The target is a luciferase domain-containing protein.

Target sequence: MTLALRAMTQLAAWPDLSEARPSCGTGRALRSARDEIVHFHSDHEADLHLTARAIRRYEDHLRGATAVRMVPGSRWVTIRLDVDADIHLLLTLVSVALQSHQAWPAAGDTAPAECNEHRGASLPRTILSGS

Starting binder sequence: SIFEKIADRLEKLSKSDDEAERILFRILRLIVKDFEENGISEKKLFEVIFKILHHAIKYHNEPSFKEFKEKMKEFLKFVEELEKEYKKKKK

Folding the sequences together gives this model.
Amino acid sequence: MTLALRAMTQLAAWPDLSEARPSCGTGRALRSARDEIVHFHSDHEADLHLTARAIRRYEDHLRGATAVRMVPGSRWVTIRLDVDADIHLLLTLVSVALQSHQAWPAAGDTAPAECNEHRGASLPRTILSGS
Amino acid sequence: SIFEKIADRLEKLSKSDDEAERILFRILRLIVKDFEENGISEKKLFEVIFKILHHAIKYHNEPSFKEFKEKMKEFLKFVEELEKEYKKKKK
């Protein structure tokens, strides 16, 4: 079982989340009410929908995490899934994201999801794994 | 203050070798500092911390989470005791 499938299996069991068709058109998505929270586009990454407020407040600490990739202007962060500890990080951040969406639902998150599937190309990566 | 006590505990917890533990406790510490700086109530702080930790403890069911969950439960117990003290002072 891939790490992404393990993570999705855990998250799909949460009563706050249900599988939905991703608005970006590819992969698999988990949604809470009308908010898409997580997208899976590969076996090795997940895109997590944080609010704009959460991104602004947590940015410096999120940038310090080796598994997290920030995209300027995005309300989504990308979490690499290479080891079991990455699943722990993802699930933890999903709990944070769910709270953030409930606390600040008027942040304009009703627009179609603009996940990071194609947005990484606009961000220079000075430290790139190449995988 | 309640904010300072919680932030200090979160700083200690954030010195873990586990990246997920570090990130969670650092984010929680940022939430605490943000609430303090913006005048958000202790009541709201307790609600947010309880919601995040109760959710994580209840639904993170992989066996490899066991030690992480125990740290979350210990921190949650600490915050619960502070909430009880806070409620007594408010009377």
């Amino acid at each position: 079982m891939t790490l992404a499938l393990r993570a999705m299996t855990q998250l799909a069991a949460w009563p706050d989340l249900s599988e939905a068709r991703p608005s970006c058109g590819t992969g698999r998505a988990l949604r809470s009410a009308r908010d898409e929270i997580v997208h899976f586009h590969s076996d090795h990454e997940a895109d997590l929908h944080l609010t704009a407020r959460a991104i602004r407040r947590y940015e410096d600490h999120l940038r310090g995490a080796t598994a997290v990739r920030m995209v300027p202007g995005s309300r989504w962060v990308t979490i690499r899934l290479d080891v079991d500890a990455d699943i722990h990080l993802l699930l933890t951040l999903v709990s944070v994201a769910l709270q953030s969406h409930q606390a600040w639902p008027a942040a304009g998150d009703t627009a179609p999801a603009e996940c990071n599937e194609h947005r990484g190309a606009s961000l220079p990566r000075t430290i790139l794994s190449g995988s | 203050s309640i904010f300072e006590k919680i932030a200090d505990r979160l700083e200690k917890l954030s010195k873990s070798d586990d990246e997920a533990e570090r990130i969670l406790f650092r984010i929680l510490r940022l939430i605490v500092k943000d609430f303090e700086e913006n005048g958000i109530s202790e009541k709201k702080l307790f609600e947010v911390i309880f919601k995040i930790l109760h959710h994580a403890i209840k639904y993170h069911n992989e066996p490899s989470f066991k030690e992480f969950k125990e740290k979350m439960k210990e921190f949650l117990k600490f915050v619960e005791e502070l909430e009880k003290e806070y409620k007594k002072k408010k009377k």

All structures and binding effects described here are computed, not measured.

## Mutant 1

What does Y59A/E62G do to the starting design? The modelled interface is about as good as before. Binder Ala59 still touches target Trp14 but loses Pro15, while loop residue Gly62 gives up the salt bridge to target Arg6 and the contact with Gln10. These interactions appear dispensable here, and the starting design stays.

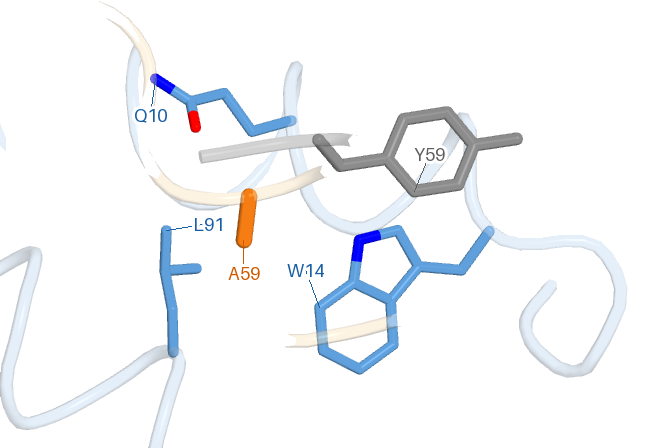
Y59A near target Gln10, Trp14 and Leu91, with the old side chain gray, the new one orange and target residues blue. Throughout, dashed lines are the polar contacts of just the one model drawn; the text goes by what most predictions agree on, which may be fewer bonds.

## Mutant 2

How does H55Y, in helix 3, fare? It outperforms the start in silico and becomes the best design so far. Like histidine, tyrosine touches target Trp14 and hydrogen-bonds to Asp16, but it also packs against Pro15 and Asp16. The larger ring probably covers this loop better.

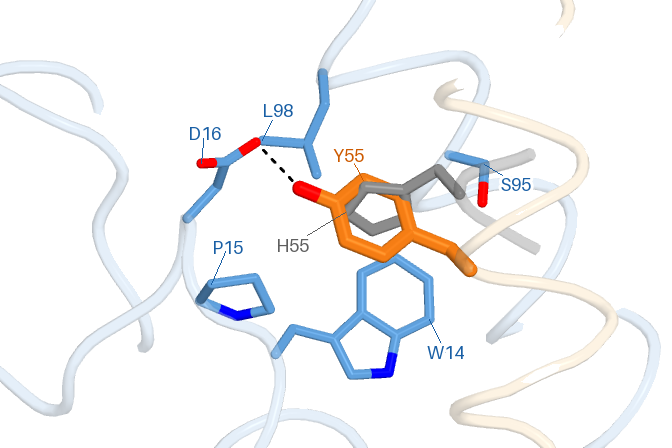
H55Y with target Trp14, Pro15 and Asp16.

## Mutant 3

With H55Y in place, what comes of F35K/Y59L? The calculation disfavors the pair, which is dropped. Binder Phe35 packs against target Trp104, whereas lysine finds no steady partner. Leu59 keeps target Trp14 but loses Ala13 and Pro15. Either lost ring could matter, though the tolerance of Y59A casts suspicion on F35K.

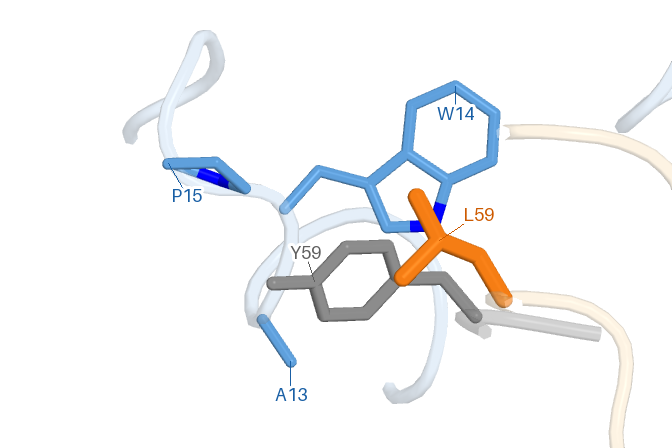
Y59L with target Ala13, Trp14 and Pro15.

## Mutant 4

What happens with A20T/A56L? The modelled interface improves greatly, and both mutations are carried forward. In helix 2, Thr20 adds target Thr92 to alanine's contacts with His88 and Leu89. In helix 3, Ala56 has no steady partner, but leucine reaches target Trp14, Leu91, Thr92 and Ser95. Filling this largely nonpolar space plausibly helps, although neither mutation is tested alone.

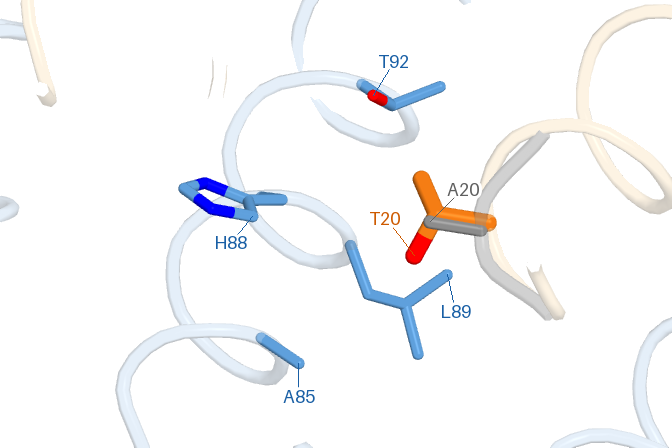
A20T with target His88, Leu89 and Thr92.

## Mutant 5

How does K51P/Y59T compare with the best design so far? It underperforms by a wide margin in silico and is discarded. Pro51 loses lysine's hydrogen bond and packing with target Gln102, and Thr59 retains Trp14 but not Pro15. Since alanine is tolerated at 59, the likelier cause is proline disturbing helix 3, where binder residues 52 and 55 also lose contacts.

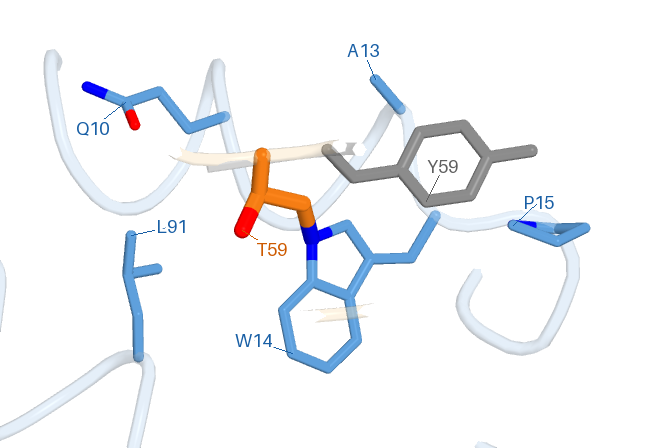
Y59T with target Ala13, Trp14 and Pro15.

## Mutant 6

Does I6L/N61D make a difference? The calculation shows no clear preference, so neither mutation is kept. Binder position 6, in helix 1, makes no steady target contact, and loop position 61 only grazes target Gln10 as either asparagine or aspartate.

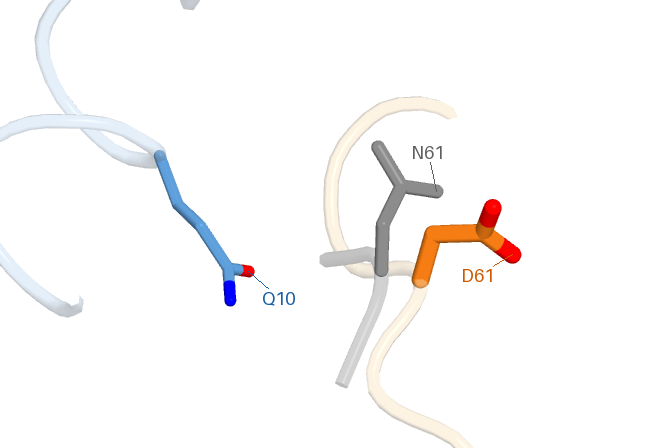
N61D beside target Gln10.

## Mutant 7

What about I52F/Y55H? The modelled interface holds level, and the best design so far stands. Binder His55 keeps only target Trp14, giving up Pro15, Asp16 and Leu98. Phe52 loses a backbone hydrogen bond to target Ser95 but packs against Ser95, Val96 and Gln99. Its wider reach may offset the loss of tyrosine.

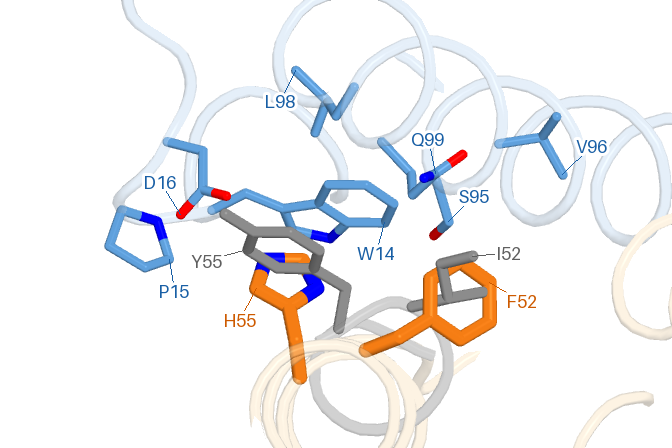
I52F/Y55H with target Trp14, Pro15, Asp16, Ser95, Val96 and Gln99.

## Mutant 8

How is D34W, in helix 2, received? It is disfavored by the calculation and set aside. Tryptophan preserves the contact with target Arg57 and adds Trp104, so the contacts alone do not explain the result. A negative charge may suit the neighborhood of target Arg53 and Arg57 better than a bulky ring.

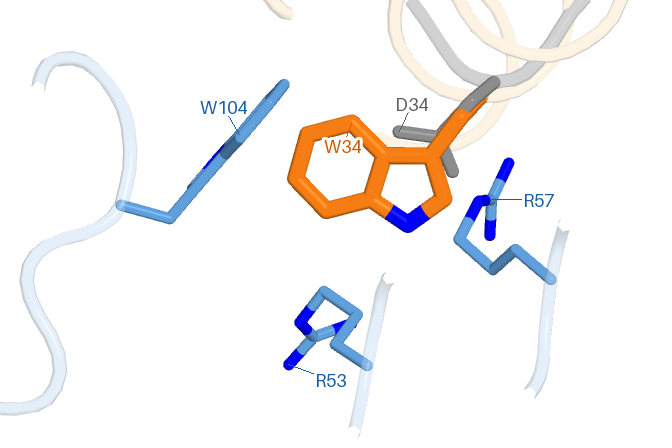
D34W with target Arg53, Arg57 and Trp104.

## Mutant 9

What follows from E19D? Performance in silico is essentially unchanged, and glutamate stays. The shorter aspartate still touches target Ala65 but loses its packing and hydrogen bonds with Thr66, suggesting that these are not essential.

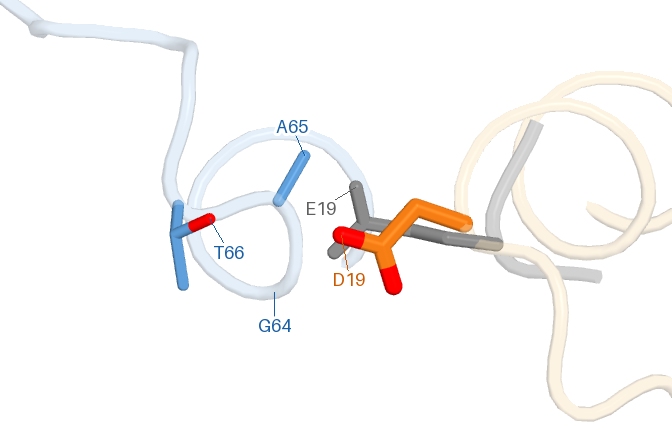
E19D with target Ala65 and Thr66.

## Mutant 10

Where does L30D/I40R lead? The calculation favors it, making it the best design so far. In helix 2, Leu30 lies against target Arg57 and Tyr58, whereas Asp30 touches and hydrogen-bonds to His61. An acid may suit this polar patch near arginine. Binder loop position 40 has no steady target contact before or after, but an indirect contribution cannot be excluded.

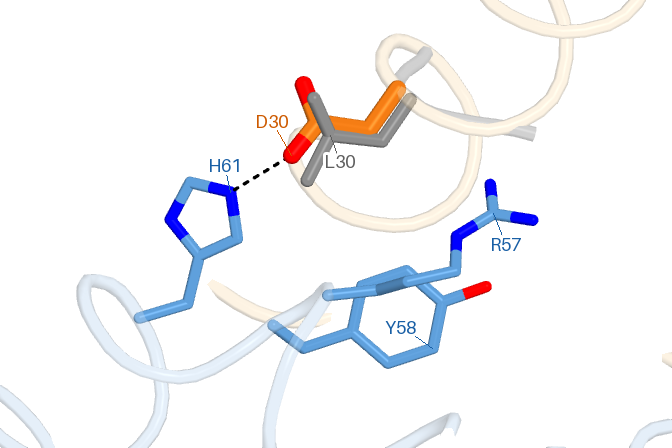
L30D with target Arg57, Tyr58 and His61.

## Mutant 11

What is the effect of F65N, in helix 4? The modelled interface deteriorates, so phenylalanine remains. Its ring rests against target His88, which asparagine merely brushes. Binder Thr20 and Leu56 also lose contacts, so the ring may help seat neighboring helices.

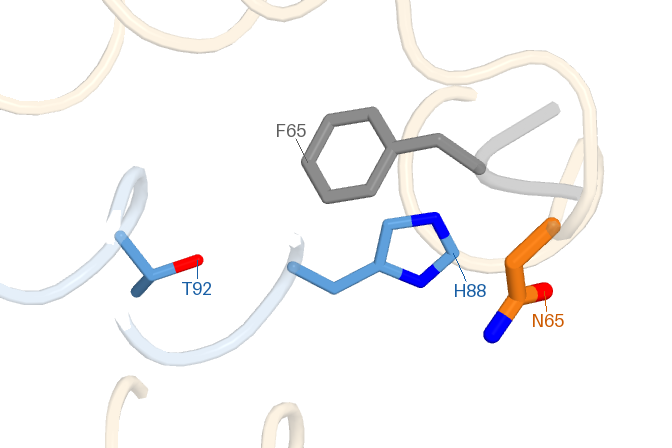
F65N with target His88 and Thr92.

## Mutant 12

How does L56F/E62M perform? It is strongly disfavored by the calculation and is not kept. Binder Phe56 hardly reaches target Thr92 and loses Trp14, Leu91 and Ser95. Met62 trades polar bonds with target Arg6 and Gln10 for packing against Asp84, Ile87 and His88. Because glycine is tolerated at 62, a poor fit of the rigid ring at 56 seems likely, though methionine may contribute.

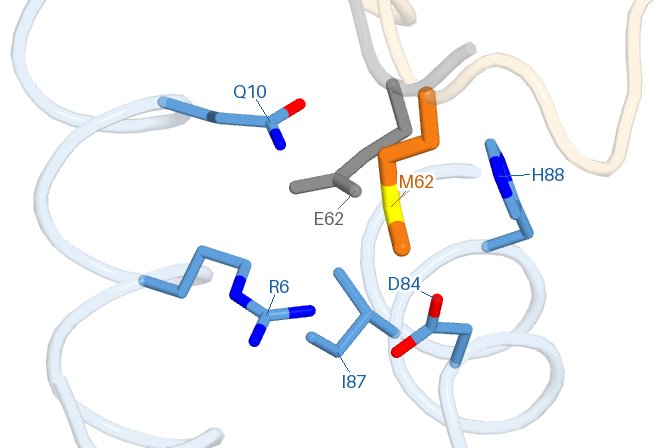
E62M with target Arg6, Gln10, Asp84, Ile87 and His88.

## Mutant 13

Does D17E/K44E change the picture? It roughly matches the best design so far in silico and is not adopted. Neither loop position 17 nor position 44 in helix 3 steadily contacts the target, which may explain why even a charge reversal is tolerated.

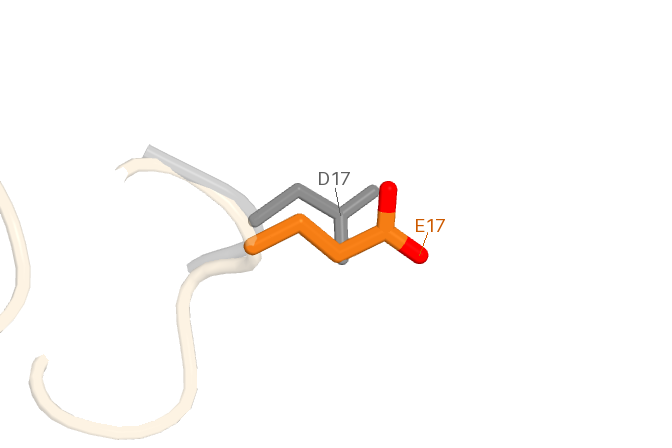
D17E, with no target residue close enough to draw.

## Mutant 14

What results from I27L/I31D, both in helix 2? The pair underperforms in silico and is dropped. Leu27 preserves packing with target Tyr58 and Val96. Asp31 still touches Tyr58, and gains a hydrogen bond to it and a salt bridge to Arg57. However, binder Thr20 and Leu56 lose contacts, hinting that the new shape or charge shifts the binder unfavorably.

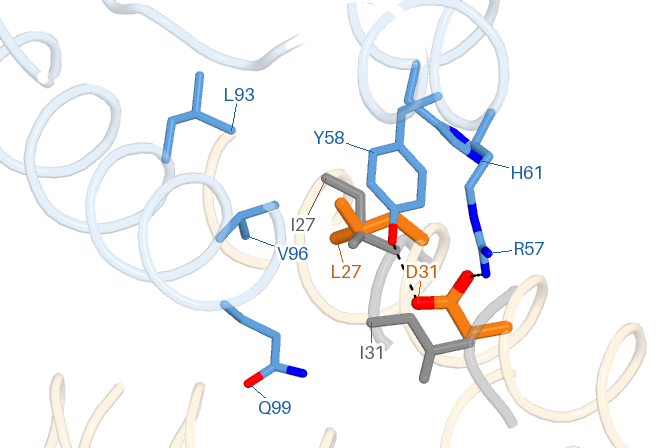
I27L/I31D with target Arg57, Tyr58 and Val96.

## Mutant 15

How does K33E turn out? The modelled interface is neither clearly better nor worse, and lysine stays. This helix 2 position has no steady target partner with either charge.

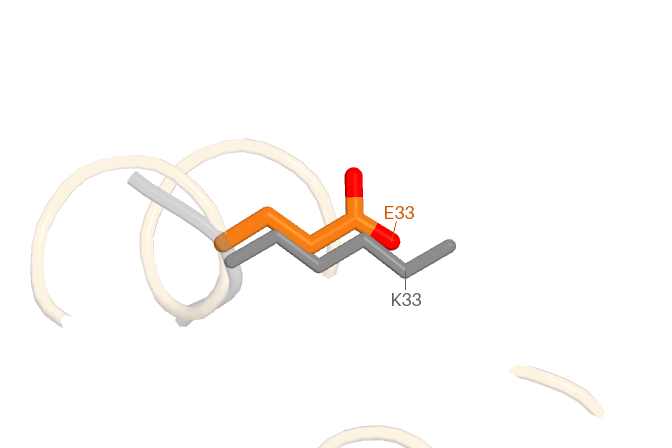
K33E, with no target residue within drawing range.

## Mutant 16

What does N61K bring? The modelled interface deteriorates, and asparagine is retained. Both residues hydrogen-bond through their backbone to target Gln10, so the contacts offer no explanation. Since aspartate is tolerated here, a positive charge near target Arg6 is one possible cause.

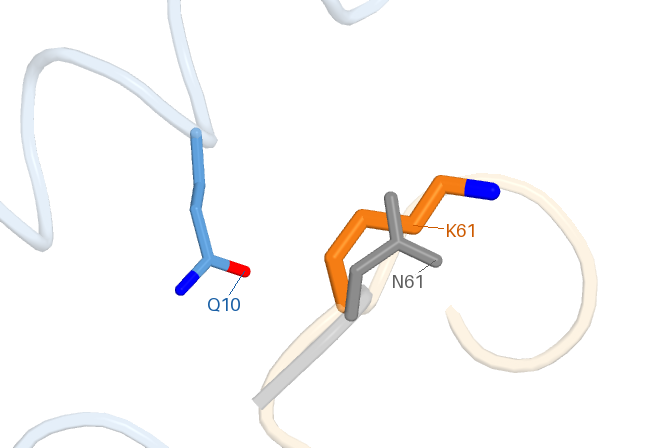
N61K beside target Gln10.

## Mutant 17

What does D17E do alone? The calculation rates it about even with the best design so far, which stays in place. Neither acid makes steady contact with the target from this loop.

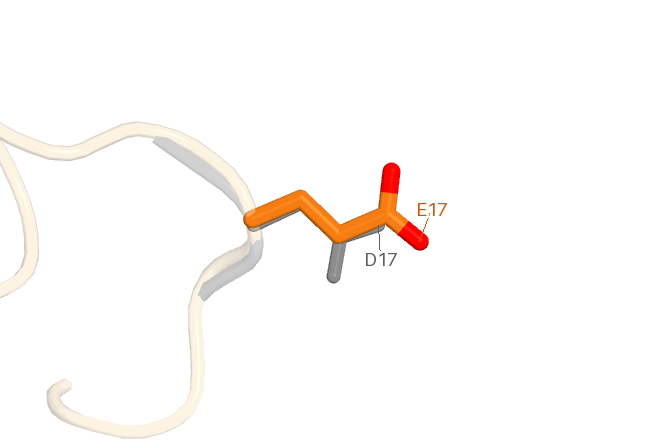
D17E alone, with no target residue near enough to show.

## What the predictions favor

The best design overall is mutant 10, carrying A20T/L30D/I40R/H55Y/A56L. It far outperforms the start in silico, and its interface is predicted with confidence.

Final binder sequence: SIFEKIADRLEKLSKSDDETERILFRILRDIVKDFEENGRSEKKLFEVIFKILHYLIKYHNEPSFKEFKEKMKEFLKFVEELEKEYKKKKK

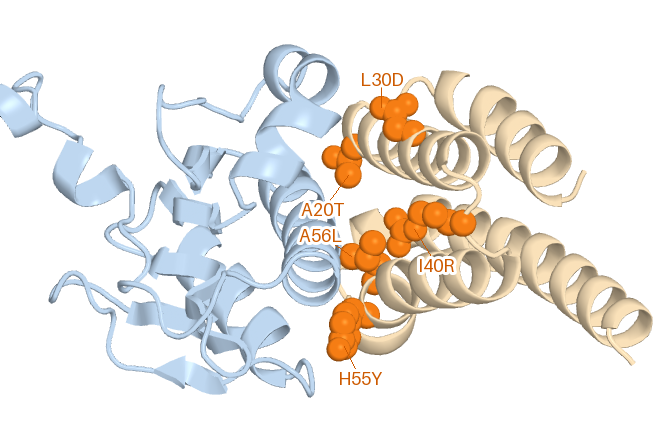
The final complex, with the target pale blue, the binder pale orange and the changed side chains as orange spheres.

Binder helices 2 and 3 carry most of the modelled interface. The predictions favor close packing along the target helix from His88 to Val96, through binder Thr20, Ile23, Leu24, Ile27 and Leu56; threonine at 20 and leucine at 56 together give the largest gain. Aromatic rings are favored at binder position 55, against the target's Trp14 to Asp16 loop, and at 65, against His88, although histidine at 55 is tolerated alongside Phe52.

Near target Arg57 and His61, the favored design places acids at binder positions 30 and 34 while keeping isoleucine at 31 against Tyr58. Binder Lys51 adds a hydrogen bond to target Gln102. The side-chain contacts of binder Glu19, Tyr59 and Glu62 appear more negotiable.

The predictions argue against tryptophan at binder position 34, lysine at 61 and asparagine at 65. Proline at 51, phenylalanine at 56, lysine at 35 and aspartate at 31 are also suspect, though each is tested only in a pair. Added contacts do not guarantee a predicted gain, particularly when the packing around Leu56 loosens.